Mutations in a nanobody designed against a Death-on-curing family protein

The target was a Death-on-curing family protein from Spirochaetota.

Target sequence, possibly a single domain: MRRISVGQVLLIHKYLIEVSGGVDGIRDYRLLDSAVQAPFQTFDGEDLYPGSMRKAAALCFGLIQNHPFIDGNKRIGVHVLDVFLQINGIHLQYSDEALVELGFSVADGMWGFAEILAWISRHTSDAAL

Starting nanobody, numbered sequentially along the chain: EVQLVESGGGLVQPGGSLRLSCAASGFTISSGGTIGWVRRAPGKGEELVAYIIPFLGITDYADSVKGRFTISADISKNTAYLQMNSLRVEDTAVYYCAKYEGLFGLRSAHWGQGTLVTVSS

Structure prediction before any mutation:
């Protein structure tokens, strides 16, 4: 399974700020690192988040909820989810509105892990690479 | 305006090699999202054979070409490449360079004009 590094998340965040605005900067590096590493944690030798879809949902949730950046926490959460799935062979198809809804619903506390996972399932494409 | 110009296609024998080029203008490949190579064989649909996300250092390949094709980018020339080795008759297609909409998705693309690759004895 291919992973996204903290360094790659920082590159994506910088790009998102440049294209769509906001203040660049990390609010809390430890919360950033925690959000990136948490999906790969085990409990009693078992994955807490088995499979790519569950790990992607945990990445999105952690990045948005931990609020590690000054700005762009919604955007980084949904885009890191998409990149992680793509590099693991899962291709999403969604409108801009659906992606925005995902980001806001998680940030507002209306959607948790289960709702993010359901959103992924609804937007998975059958197209293969 | 985004433009992609493919070159390097031609006639080659099985087992041979070709290098396709995709000269980009209207955007910078080092700061853009995903660039891919898509092929259309006669009577068949589209196949994404390779993609690159240059600033993340990410590449991937279709199983049909893995180990034989290599995608790369030259930032100084604003150009992407597809090195095709150990070519087979099944690789015969028109090859298109594509720039995808969005940052990292494989949705909606700007296409080049295509370059024909014919693998035949």
């Amino acid at each position: 399974m291919r992973r996204i590094s903290v360094g790659q998340v920082l590159l994506i965040h910088k790009y998102l700020i440049e294209v769509s605005g906001g203040v660049d900067g990390i609010r809390d590096y430890r919360l950033l690192d925690s959000a990136v590493q948490a999906p790969f944690q085990t409990f009693d030798g078992e994955d807490l988040y088995p499979g790519s879809m569950r790990k992607a949902a945990a990445l999105c949730f952690g990045l948005i909820q931990n609020h590690p950046f000054i700005d762009g926490n919604k955007r980084i959460g949904v885009h890191v989810l998409d990149v992680f799935l793509q590099i693991n062979g899962i291709h999403l198809q969604y409108s801009d509105e659906a992606l925005v809804e995902l980001g806001f619903s998680v940030a507002d506390g209306m959607w948790g892990f289960a709702e993010i996972l359901a959103w992924i399932s609804r937007h998975t494409s059958d197209a293969a690479l | 305006e985004v433009q992609l110009v493919e070159s390097g296609g031609g006639l080659v024998q099985p087992g041979g090699s070709l290098r396709l080029s995709c000269a980009a203008s209207g955007f910078t490949i080092s700061s853009g999202g995903t660039i891919g190579w898509v092929r259309r064989a006669p009577g068949k649909g589209e196949e994404l054979v390779a993609y690159i996300i240059p600033f993340l250092g990410i590449t991937d390949y279709a199983d049909s070409v893995k180990g034989r094709f290599t995608i790369s980018a030259d930032i100084s020339k604003n150009t992407a490449y597809l090195q095709m080795n150990s070519l087979r008759v099944e690789d015969t297609a028109v090859y298109y360079c594509a720039k995808y909409e969005g940052l990292f998705g494989l949705r909606s693309a700007h296409w080049g004009q295509g370059t024909l690759v014919t693998v035949s004895s």

All structures and effects on binding described here were predicted by computation, and none was measured.

Step 1 made the mutation F55L in CDR2, which was expected to enhance affinity. Leucine lay against target L11 and Y15, as phenylalanine had. Since the partners were the same, the smaller aliphatic side chain may simply have fitted this hydrophobic helix surface better than a rigid ring. F55L was carried forward.

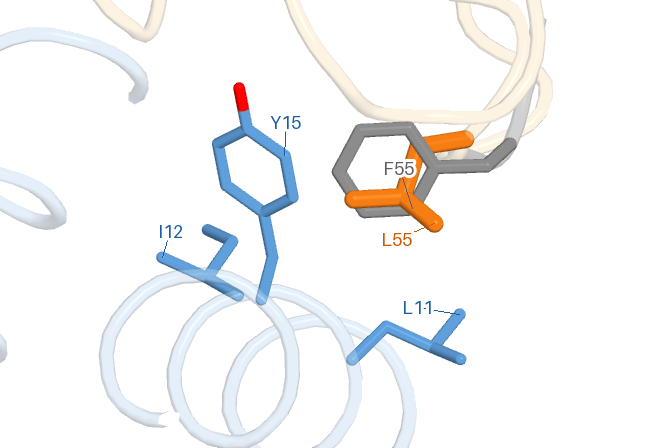
Binder mutation F55L, with the old side chain in gray, the new one in orange and target L11, I12 and Y15 in blue. The close-ups each come from a single predicted structure, whose polar contacts are dashed; the description keeps to bonds found in a majority of the models.

Step 2 introduced G105S in CDR3, and the modelled interface improved. The glycine backbone had hydrogen-bonded to target Q86, whereas serine only grazed target D82, Q86 and L92. Binder S31 also lost a backbone hydrogen bond to target Y15, and binder L103 lost its contact with target L16. These changes did not explain the gain. The running best became F55L/G105S.

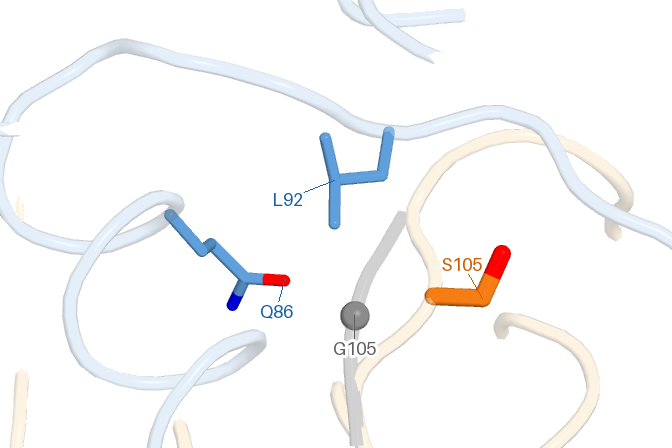
Binder mutation G105S beside target Q86 and L92.

Step 3 combined G32S/L56Q/Y100W and was predicted to diminish binding sharply. The variant could not be placed reliably on the target. In the running best, binder G32 brushed target Y15, binder Y100 had no lasting contact, and binder L56 rested on target Q8 and I12 while bonding to Q8 through its backbone. A polar glutamine may have suited that site poorly, but no mutation was tested alone. The set was discarded.

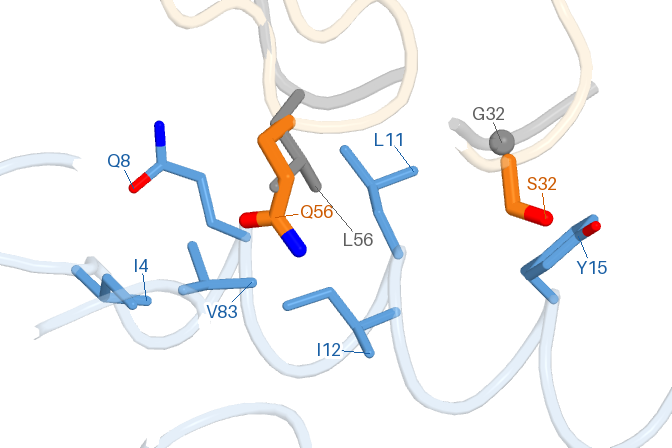
Binder mutations L56Q and G32S, overlaid on the earlier pose, with target Q8, L11, I12 and Y15.

Step 4, the reversion L55F, came out behind the running best in the prediction. The restored ring met the same target residues, L11 and Y15. Leucine was thus preferred with or without G105S, presumably for its shape, and it was retained.

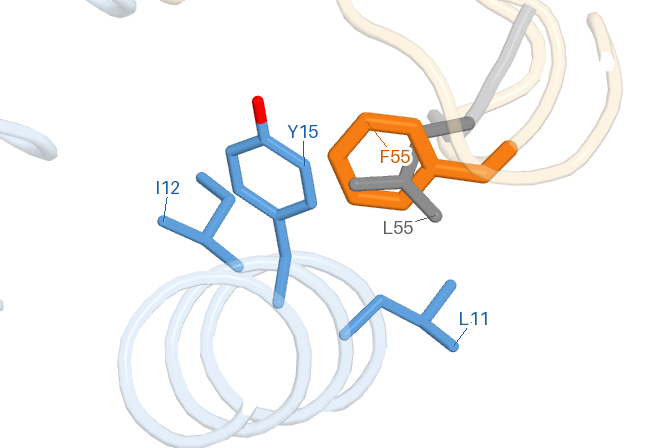
Binder mutation L55F against target L11, I12 and Y15.

In step 5, F104H in CDR3 was expected to reduce affinity greatly. Phenylalanine had packed against target I12 and V83, two hydrophobic helical residues. Histidine instead leaned on target H79 and hydrogen-bonded to target H79, D82 and Y94, while binder L103 moved from target H79 to I12. The new polar bonds apparently could not replace the burial of a nonpolar ring, and phenylalanine was kept.

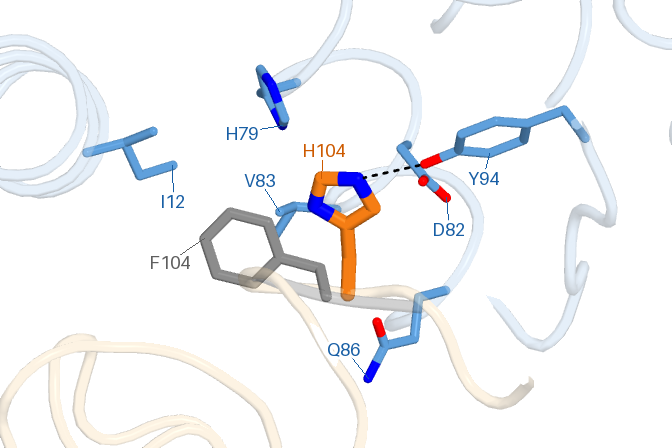
Binder mutation F104H among target I12, H79, D82, V83 and Y94.

With Y51R in CDR2, step 6, the modelled interface deteriorated. Tyrosine had made only light contact with target Q86 and I87. Arginine hydrogen-bonded to target Q86 and reached target L129, but binder L106 lost its contact with target H91. That loss, or the cost of partly burying a charge, may have outweighed the additions. The mutation was dropped.

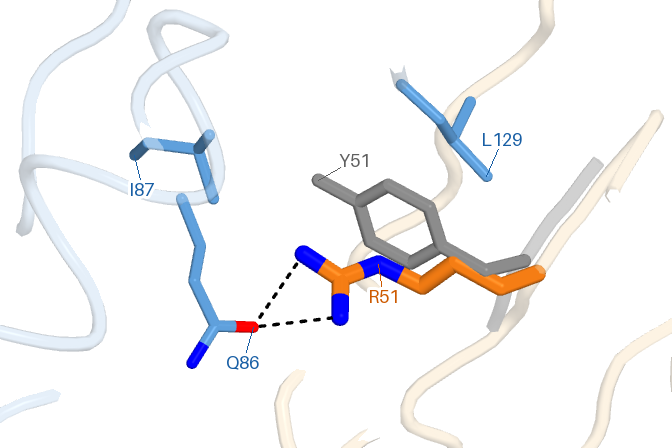
Binder mutation Y51R near target Q86, I87 and L129.

Step 7 placed Y51L at the same position and was expected to hurt considerably. Leucine made no persistent contact with the target, and binder L56 lost both its backbone hydrogen bond and its packing with target Q8. Despite its sparse contacts, the tyrosine may therefore have helped to position CDR2, and it stayed.

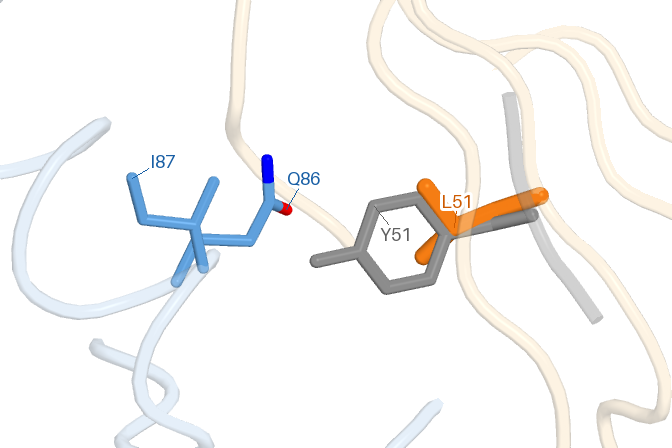
Binder mutation Y51L with target Q86 and I87.

Step 8, L106W in CDR3, was predicted to diminish binding. Tryptophan preserved leucine's packing against target Q86 and H91, adding a hydrogen bond to Q86 and a contact with target L129. The contacts offered no explanation, although the bulky indole may have been awkward to accommodate. The running best was unchanged.

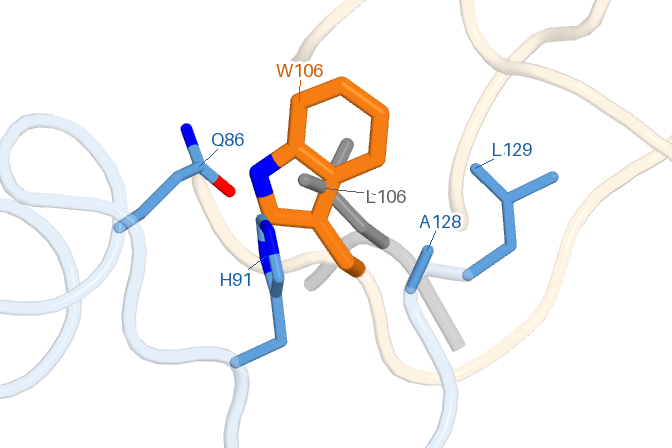
Binder mutation L106W beside target Q86, H91, A128 and L129.

Step 9 tested R107F in CDR3, which was expected to reduce affinity. Arginine had lain along target Q93 and Y94 and hydrogen-bonded to the Y94 backbone. Phenylalanine, whose side chain has no donor for such a bond, kept only the Q93 contact. Losing the hold on Y94 was the likely cost, and the mutation was not adopted.

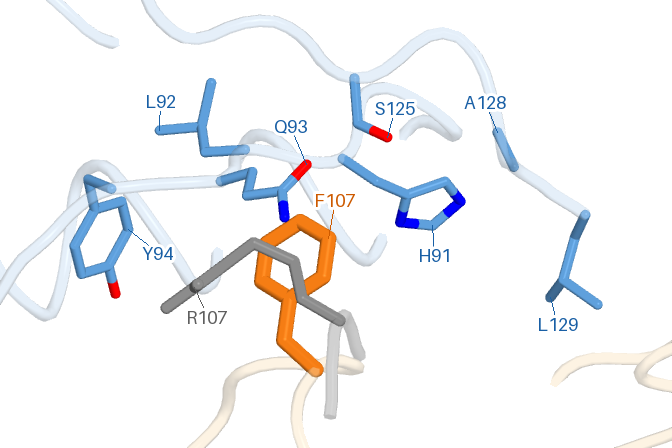
Binder mutation R107F near target H91, L92, Q93 and Y94.

In step 10, R107L came out far behind in the prediction. Leucine likewise contacted only target Q93, and binder L103 also lost its packing against target H79. Both hydrophobic replacements had given up target Y94, suggesting that this stretch of backbone suited a long hydrogen-bond donor. Arginine remained.

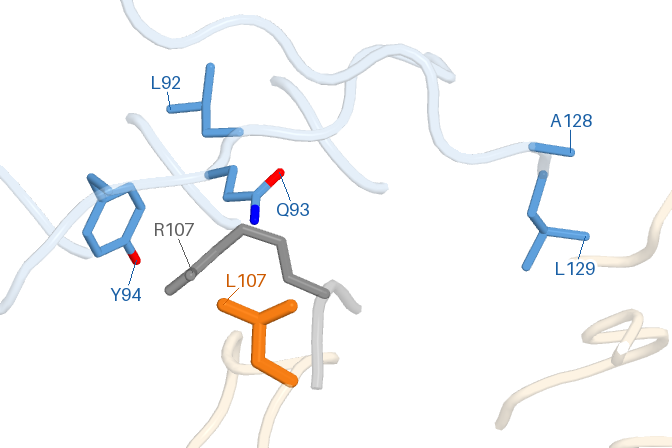
Binder mutation R107L with target L92, Q93 and Y94.

Step 11 applied S31L/I58Y/L106N, and the modelled interface deteriorated severely, leaving no dependable binding geometry. Previously, binder S31 had skimmed target Y15, binder I58 had rested on target I87, and binder L106 had lain against target Q86 and H91. A larger residue at 58 or a polar one at 106 could have disturbed this packing, but the effects could not be separated. None was kept.

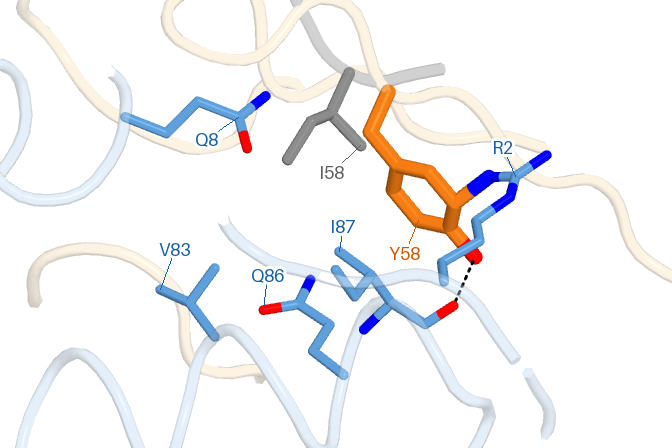
Binder mutation I58Y near target R2, Q8, V83, Q86 and I87.

Step 12, G32L/L55F/Y100W, was expected to hurt substantially. Binder L32 packed against target Y15, which glycine had only brushed, and binder W100 gained a contact with target L129. Binder F55 still met target L11 and Y15. L55F alone had been less damaging in step 4, so one or both of the other mutations probably added to the penalty despite their new contacts. The running best remained F55L/G105S.

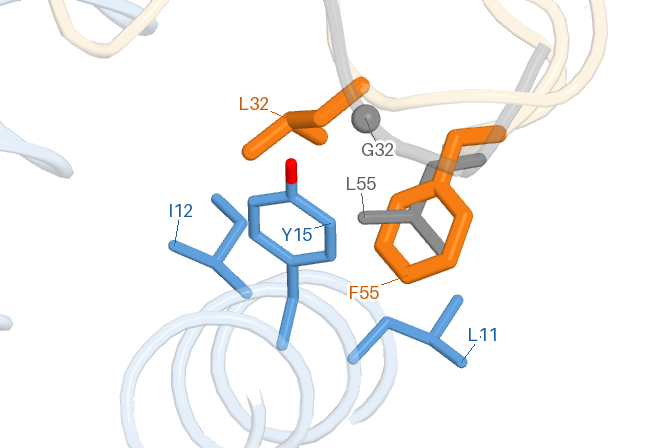
Binder mutations L55F and G32L beside target L11, I12 and Y15.

In step 13, I58Y/F104I/R107L was predicted to diminish binding strongly, and no trustworthy arrangement of the complex emerged. The replaced side chains had engaged target I87, target I12 and V83, and target Q93 and Y94, respectively. R107L had been very unfavorable alone and may have sufficed here, so the contributions of the other two were unknown. All three were rejected.

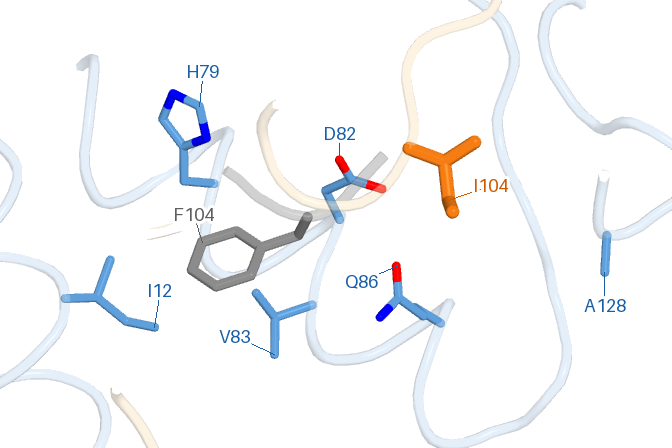
Binder mutation F104I, overlaid on the earlier pose, with target I12, H79, D82, V83 and Q86.

Step 14 altered CDR2 with I53L/L56P/I58L and was expected to reduce affinity markedly. The variant's placement on the target was uncertain. In the running best, binder I53 lightly touched target Q86, binder L56 engaged target Q8 and I12, and binder I58 contacted target I87. Proline restricts the backbone and lacks an amide hydrogen, so it may have disrupted the backbone bond to target Q8, although its effect was not isolated. The variant was set aside.

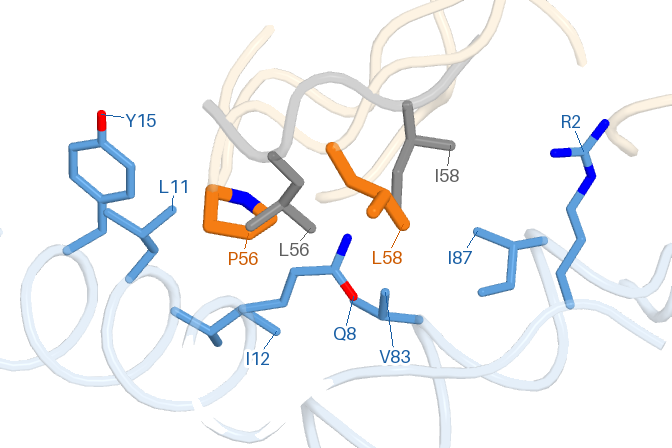
Binder mutations L56P and I58L with target R2, Q8, L11, I12 and I87.

Step 15 introduced S30N/T34P/S108D and was predicted to boost binding. Binder positions 30 and 108 had no stable target contact before or after, and proline at 34 only grazed target Q86, as threonine had. Elsewhere, binder G32 gained a backbone hydrogen bond to target Y15, while packing was lost between binder L56 and target Q8 and between binder L106 and target H91. A reshaped CDR1 was a plausible cause of the gain, but no single mutation could be credited. All three were carried forward.

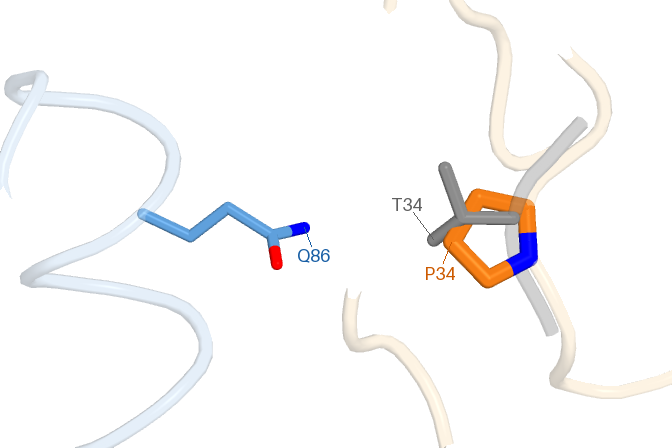
Binder mutation T34P near target Q86.

The best design overall was S30N/T34P/F55L/G105S/S108D. It came out far ahead of the starting nanobody in the prediction, and its interface was modelled with confidence.

Final sequence: EVQLVESGGGLVQPGGSLRLSCAASGFTINSGGPIGWVRRAPGKGEELVAYIIPLLGITDYADSVKGRFTISADISKNTAYLQMNSLRVEDTAVYYCAKYEGLFSLRDAHWGQGTLVTVSS

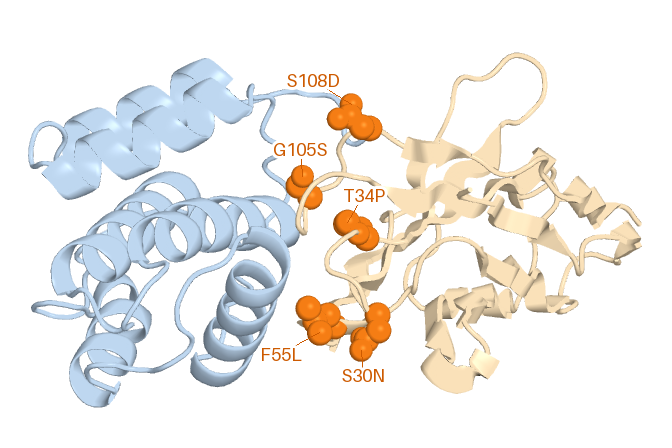
The final complex, with the target in pale blue, the binder in pale orange and side chains that differ from the start as orange spheres.

For this target, the predictions favored hydrophobic side chains over the helical surface. In the final model, binder L55 covered target Y15, binder L56 covered target L11 and I12, and binder I58 met target I87. From CDR3, L103 lay against target Y15 and H79, and F104 against target I12, Y15 and V83. Framework residues V38, E46 and L48 surrounded target L129. Much of the polar contact came from the binder backbone, with G32 bonding to target Y15, L56 to target Q8, T59 to target R2, and F104 and L106 to target Q86. Binder D60 added a salt bridge to target R2.

Among the binder residues compared singly, the predictions favored leucine at 55 and 106, tyrosine at 51, serine at 105, a nonpolar phenylalanine ring at 104, and an arginine at 107 able to reach the backbone of target Y94. They disfavored the aromatic replacements tried at 55 and 106, arginine or leucine at 51, histidine at 104 and hydrophobic substitutes at 107. Added contacts alone were a poor guide to predicted affinity, which rose with modest changes that preserved the hydrophobic patch and the arginine beside it.